Side-chain replacements in a minibinder against a Deinococci metallopeptidase family protein

The target is a metallopeptidase family protein from Deinococci.

Target sequence: MTYEAFVDLVTRLWDEIPEEFKVELQGVHVLPQLKEDPSGLPGVVRLGEYTDPGPPSVFAGHVHLGRHIALYYGSFAEIARHDPGFDWEAETWETLLHELRHHVESLAWRDDLIQEDVRRLEALKRRR

Starting binder sequence: MSPEARRRLRASADQTIRYRHPRYGDLYLSEWRYPDGRLAGTIFERYDLDDNLVLAWEFEREPR

Backbone model:
């Protein structure tokens, strides 16, 4: 599959996901490169990545993307080169859902921290 | 489908994530997998703040 065909595939699959699950998510970026897995293990590549970059920094020197998903075409192509049964659509969908799950988990974690802070404040008010 | 049947379906999932959005209500993302680990199905659900189902979006993959 070509890079351009992969971009079209990602766009179509992403559009199937309801907008409510994309709240506070800037989007999906399809990158042409191969991404090696952070473990450094030979031959292990990363297909996708969810990033929550935090607050903007005046020292970043680039466009701040916010919370986003990246998919690495070069990583998909590397796996497909070694696997004749590689299902591009199935693997792409599973990768998108994996990264989207991280986004929903990140929002739920933030909400849990906020509720804990609210409970502590209410407890302090009662001591007065 | 009844609210009870939907809750039972969600409980059968291999993984479910819930996030209560302050304006939308509950969001659920549920996933089912075949024994070999391949993704079998995905359900997206949104409720309103009164816990009425607003959206249910279902994706299913055929066994290979």
């Amino acid at each position: 599959m070509t890079y351009e065909a992969f971009v079209d595939l990602v766009t179509r699959l992403w559009d199937e996901i309801p907008e409510e699950f994309k709240v506070e998510l800037q989007g999906v970026h399809v990158l042409p490169q191969l991404k090696e897995d952070p473990s450094g293990l030979p031959g292990v590549v990363r297909l996708g990545e969810y990033t929550d970059p935090g607050p903007p920094s005046v020292f970043a020197g680039h466009v701040h993307l916010g919370r986003h998903i990246a998919l690495y075409y070069g990583s998909f192509a590397e796996i497909a080169r070694h696997d004749p049964g590689f299902d591009w659509e199935a693997e792409t969908w599973e990768t998108l859902l994996h990264e989207l799950r991280h986004h929903v988990e990140s929002l739920a974690w933030r909400d849990d921290l906020i509720q804990e802070d609210v409970r502590r404040l209410e407890a302090l008010k009662r001591r007065r | 489908m009844s609210p009870e049947a939907r809750r039972r379906l969600r409980a059968s999932a291999d993984q479910t994530i819930r996030y209560r959005h302050p304006r939308y209500g509950d969001l659920y993302l549920s996933e089912w997998r075949y024994p070999d680990g391949r993704l079998a199905g995905t359900i997206f659900e949104r409720y309103d703040l009164d816990d009425n189902l607003v959206l249910a979006w279902e994706f299913e993959r055929e066994p290979r």

All structures and binding effects described here come from computation, not from measurement.

Q: What does I17A, in the binder's first strand, do to the starting design?

A: It is expected to enhance affinity. The isoleucine lies against target Arg101, Val104 and Glu105, whereas alanine reaches only Val104. Elsewhere, binder Tyr19 gains a hydrogen bond to target Asp111 and binder Thr42 gains one to target Trp93, while binder Gln15 and Glu31 lose their polar links to Arg101. The smaller side chain may let the sheet settle more comfortably against the target helix. This design becomes the template, the best so far and the basis for further replacements.

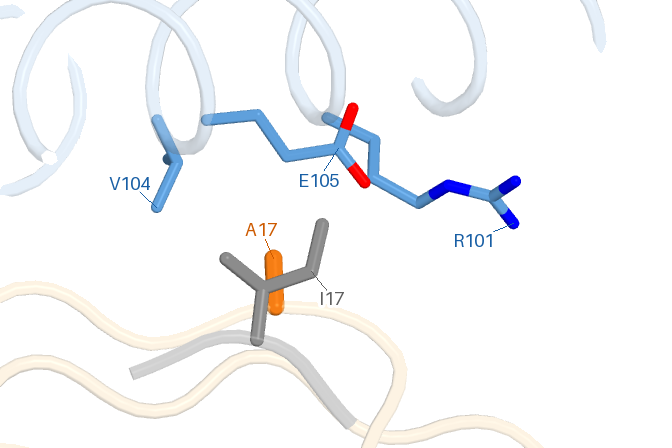
I17A is shown with the old side chain in gray, the new one in orange, and target Arg101, Val104 and Glu105 in blue. The close-ups each come from a single predicted structure, whose polar contacts are dashed; some don't hold up in repeat predictions, and the text doesn't count them.

Q: How does T42L, in the third strand, compare with the template?

A: It comes out far behind in the prediction. The threonine hydrogen-bonds to target Trp93 and rests against Leu97; with leucine, the binder cannot be placed reliably. Leucine might seem suited to these hydrophobic neighbors, but its extra bulk probably crowds them.

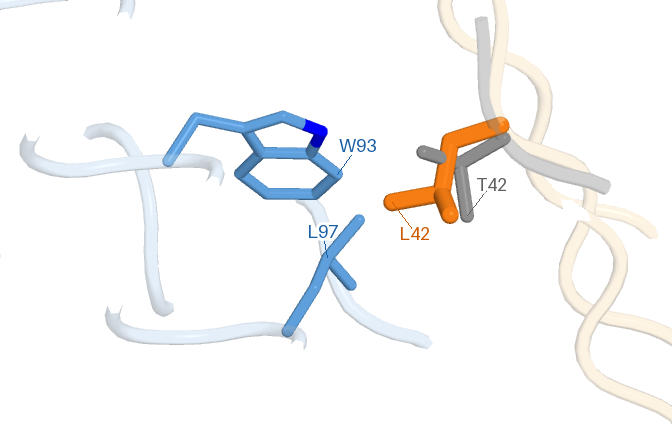
T42L is laid onto the template's pose beside target Trp93 and Leu97.

Q: What happens when Y19F removes a hydroxyl group from the first strand?

A: This is predicted to be very harmful. Binder Tyr19 lies against target Leu107, Ala108 and Asp111 and hydrogen-bonds to Asp111. Phenylalanine keeps the ring, yet no dependable complex emerges, which suggests that the hydroxyl helps fix the binder in position.

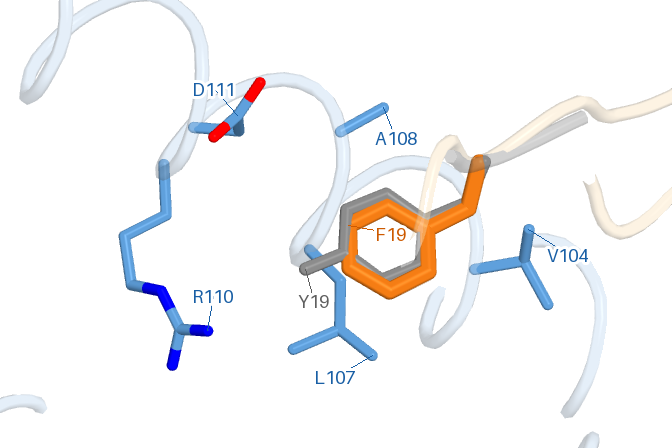
Y19F appears with target Val104, Leu107, Ala108, Arg110 and Asp111.

Q: What if Y19F is paired with A17L on the same strand?

A: The pair is expected to reduce affinity sharply. In the template, Ala17 meets target Val104 and Tyr19 bonds to target Asp111, but this design has no trustworthy binding arrangement. Leucine does not make up for the missing hydroxyl, and its own effect cannot be separated from that of Y19F.

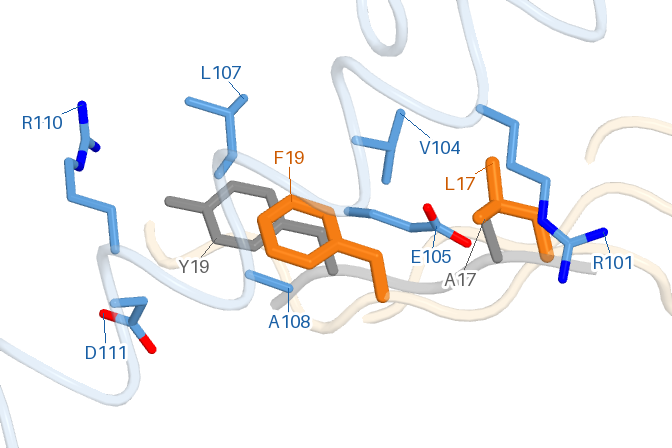
A17L and Y19F are shown near target Arg101, Val104, Leu107 and Asp111.

Q: How does E62P, in the loop after the fourth strand, fare?

A: It comes out ahead in the prediction and joins the template. Neither glutamate nor proline holds a lasting contact with the target here. Binder Thr42 now rests against target Trp93 and binder Phe59 reaches target Leu13, while binder Phe44 loses target Leu97. Proline may stiffen the tail, but the contacts do not clearly explain the gain.

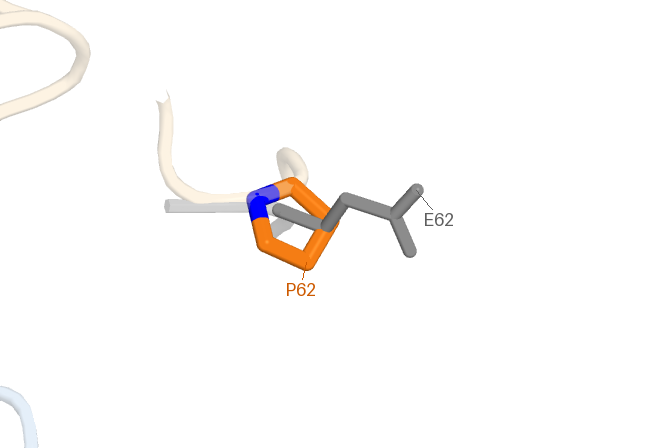
E62P is shown with no target residue close enough to be drawn.

Q: What is the effect of Y24L, in the loop between the first two strands?

A: It is predicted to be helpful and is carried forward. The tyrosine touches target Val23; leucine keeps that contact and adds target Glu20. A compact aliphatic side chain may fit better between the valine and the carbon portion of the glutamate.

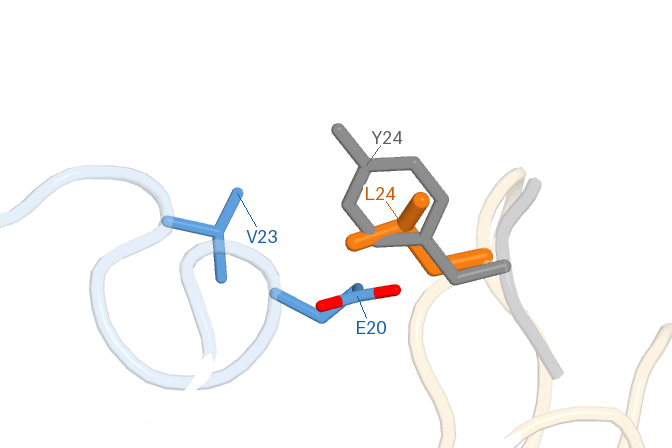
Y24L sits beside target Glu20 and Val23.

Q: What follows from R61K, which exchanges one positive residue for another in the fourth strand?

A: The design falls far behind in the prediction. The arginine forms salt bridges with target Asp87 and Glu89, whereas lysine pairs with Glu91 and Glu94; both touch Ala90. Binder Thr42 and Phe44 lose their contacts with target Trp93, which meets binder Trp57 instead. The switch of acidic partners may draw the sheet into a less favorable position.

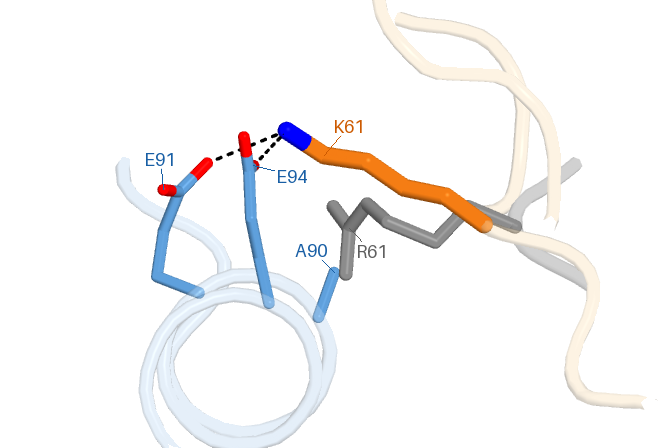
R61K is shown near target Ala90, Glu91 and Glu94, with the old binder laid onto the new pose.

Q: How does F44W, which enlarges a ring in the third strand, perform?

A: It is expected to reduce affinity greatly. Binder Phe44 sits among target Ile17, Pro18, Phe21, Trp93 and Leu97, a hydrophobic patch well matched to a phenyl ring. With tryptophan the binder's placement becomes uncertain, probably because the indole is too large for that space.

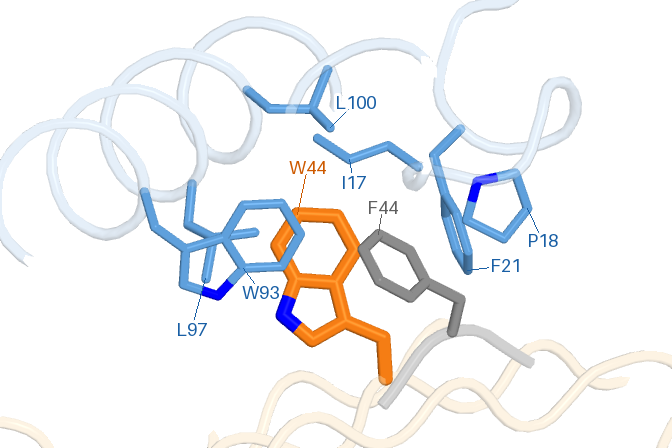
F44W is drawn with target Ile17, Pro18, Phe21, Trp93, Leu97 and Leu100.

Q: What do Y19L in the first strand and F44G in the third do together?

A: They are predicted to be very harmful. Leucine keeps the tyrosine's contacts with target Leu107 and Ala108 but cannot make the hydrogen bonds to Arg110 and Asp111 present in this template. Glycine leaves the hydrophobic patch almost empty, only grazing target Phe21. Binder Leu29 and Trp57 pick up nonpolar contacts, apparently too little to compensate. Either replacement, or both, could account for the loss.

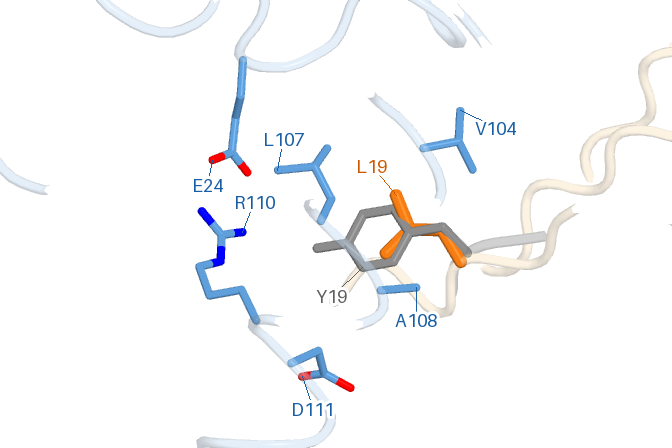
Y19L is shown near target Leu107, Ala108, Arg110 and Asp111.

Q: What about R18G in the first strand, combined with H21I in the following loop?

A: This design comes out far behind in the prediction. Binder Arg18 only brushes target Val104 and Ala108, and glycine has no lasting contact. Binder His21 touches target Val23, whereas isoleucine lies against Leu107 and Ala108. Binder Tyr19 shifts toward target Val104 and Glu105, losing Leu107 and its hydrogen bond to Arg110. Isoleucine may displace the tyrosine, and glycine may loosen the strand, but their effects are not separated.

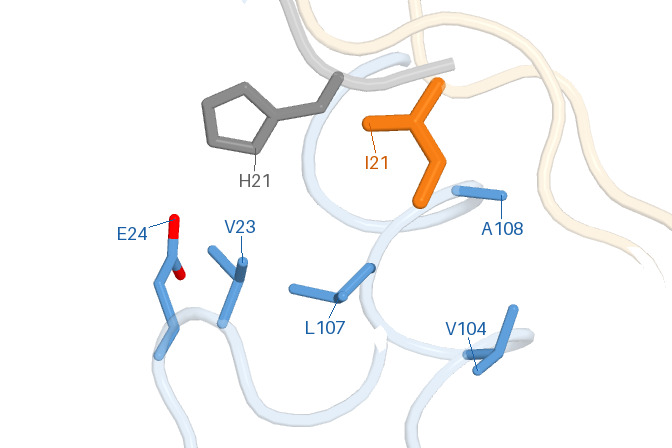
H21I appears with target Val23, Glu24, Val104, Leu107 and Ala108.

Q: How do W57R in the fourth strand and R64T at the C-terminus fare?

A: Together they are expected to enhance affinity, and both enter the template. The tryptophan hydrogen-bonds to the backbone of target Glu16 and touches Pro18; arginine keeps the Pro18 contact and forms a salt bridge with Glu16. Binder position 64 goes from no lasting contact to a glancing one with target Asp87. The gain comes even though binder Thr42 loses target Trp93 and binder Phe59 loses target Leu13. The new charge pair on this acidic surface is a plausible cause, although neither replacement is tested alone.

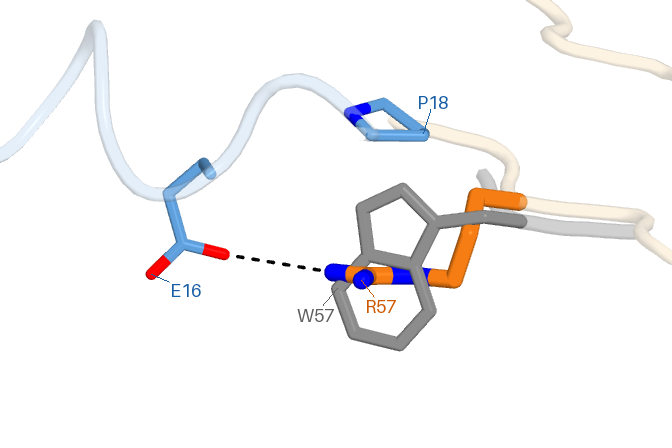
W57R is drawn beside target Glu16 and Pro18.

Q: What happens when R61V puts a small nonpolar residue in the fourth strand?

A: It is predicted to be harmless but no real improvement, so the template keeps Arg61. The arginine forms a salt bridge with target Glu89 and touches Trp93, while valine touches Ala90 and Trp93. Binder Arg57 loses its salt bridge, but binder Thr42 regains its hydrogen bond to Trp93 and binder Leu29 reaches target Leu100. These changes may roughly cancel. Since valine is tolerated and lysine fares badly on an earlier template, fit seems to matter more here than positive charge.

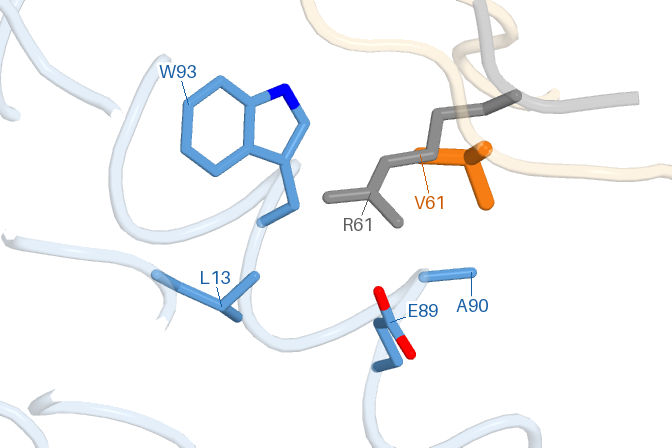
R61V is shown with target Leu13, Glu89, Ala90 and Trp93.

Q: What does L27T do in the second strand?

A: It is expected to reduce affinity severely. Binder Leu27 lies against target Glu20 and Phe21, and with threonine no reliable bound arrangement is found. The shorter, more polar side chain probably cannot cover the phenylalanine ring as leucine does.

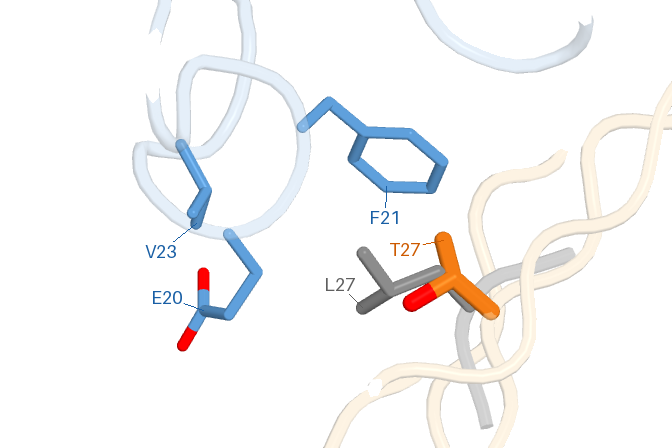
L27T appears beside target Glu20, Phe21 and Val23.

Q: How does L27K, with a long, positively charged side chain, compare with the template?

A: It comes out far behind in the prediction. Like leucine, lysine touches target Glu20 and Phe21, and it adds a hydrogen bond to the Glu20 backbone. However, binder Thr16 loses its backbone hydrogen bond to target Arg101, and binder His21 loses target Val23. Partly burying a charge without a salt bridge may cost more than the new bond returns.

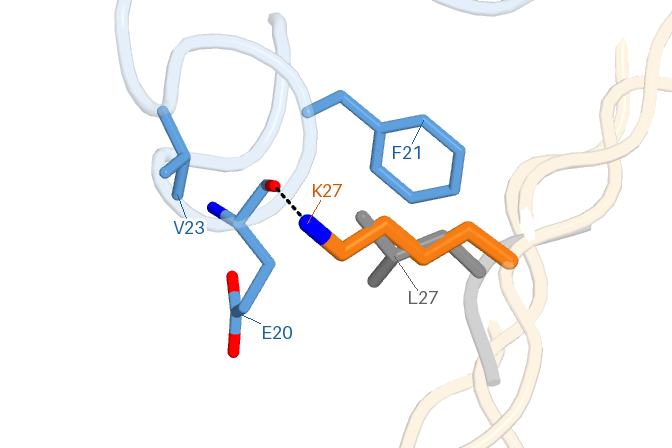
L27K is drawn with target Glu20, Phe21 and Val23.

Q: What is the result of T16W, in the first strand?

A: It is predicted to be very harmful. The threonine touches target Arg101 and bonds to it through the backbone. Tryptophan still touches Arg101 and also reaches target Leu97, but the hydrogen bond disappears, as does the contact between binder Leu29 and Arg101. The bulky ring may disturb the way that arginine lies against the sheet.

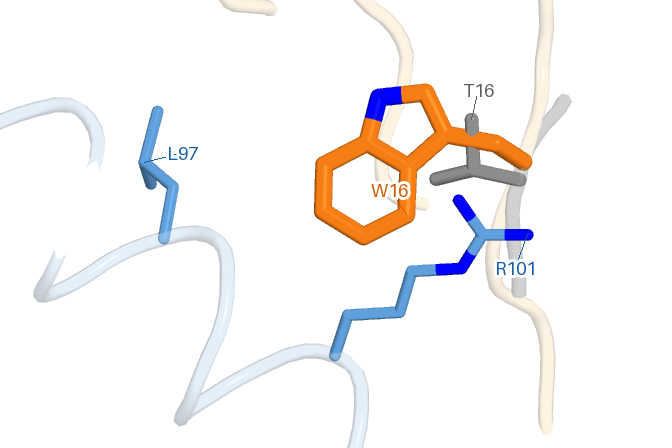
T16W is shown next to target Leu97 and Arg101.

Q: What happens when L27D brings a negative charge to the second strand?

A: It is expected to reduce affinity greatly. Leucine's contacts with target Glu20 and Phe21 give way to a complex that cannot be modelled with confidence. Aspartate offers little nonpolar surface and may also repel Glu20. Taken with threonine and lysine, it suggests that this position needs a hydrophobic side chain.

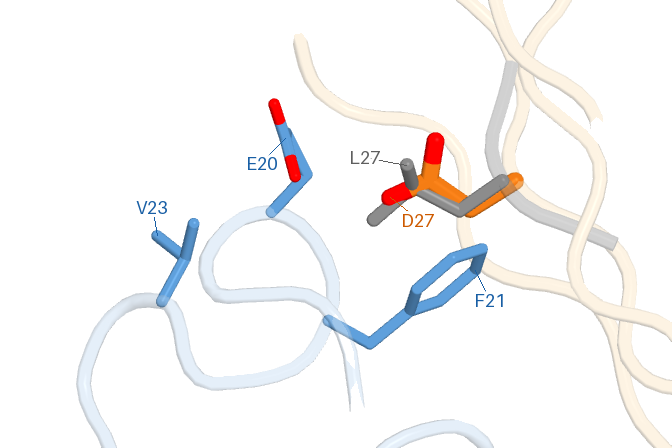
L27D sits near target Glu20, Phe21 and Val23.

The best design of the series carries I17A, Y24L, W57R, E62P and R64T. It comes out far ahead of the starting binder in the prediction, and its interface is modelled with confidence.

Final binder sequence: MSPEARRRLRASADQTARYRHPRLGDLYLSEWRYPDGRLAGTIFERYDLDDNLVLAREFERPPT

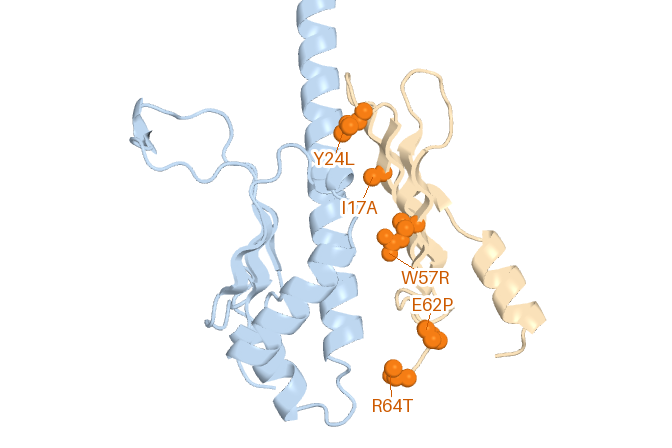
The whole final complex is shown with the target in pale blue, the binder in pale orange and the side chains that differ from the start as orange spheres.

Against this target, the predictions favor a sheet that presents closely fitted hydrophobic side chains with polar contacts around them. Binder positions 19, 27, 42 and 44 appear to carry the interface. Position 19 favors tyrosine, for its hydrogen bonds to target Arg110 and Asp111, and position 27 favors leucine against target Phe21. Position 42 favors a compact threonine beside target Leu97, and position 44 a phenylalanine in the patch around target Phe21 and Trp93.

Around that core, the predictions favor small residues at binder positions 16 and 17, leucine at 24 and proline at 62. Binder arginines 33, 46, 57 and 61 pair with target Glu94, Glu20, Glu16 and Glu89, respectively, although valine serves about as well at 61. The predictions argue against extra bulk at 16, 42 or 44, loss of the hydroxyl at 19, polar or charged residues at 27, and lysine at 61.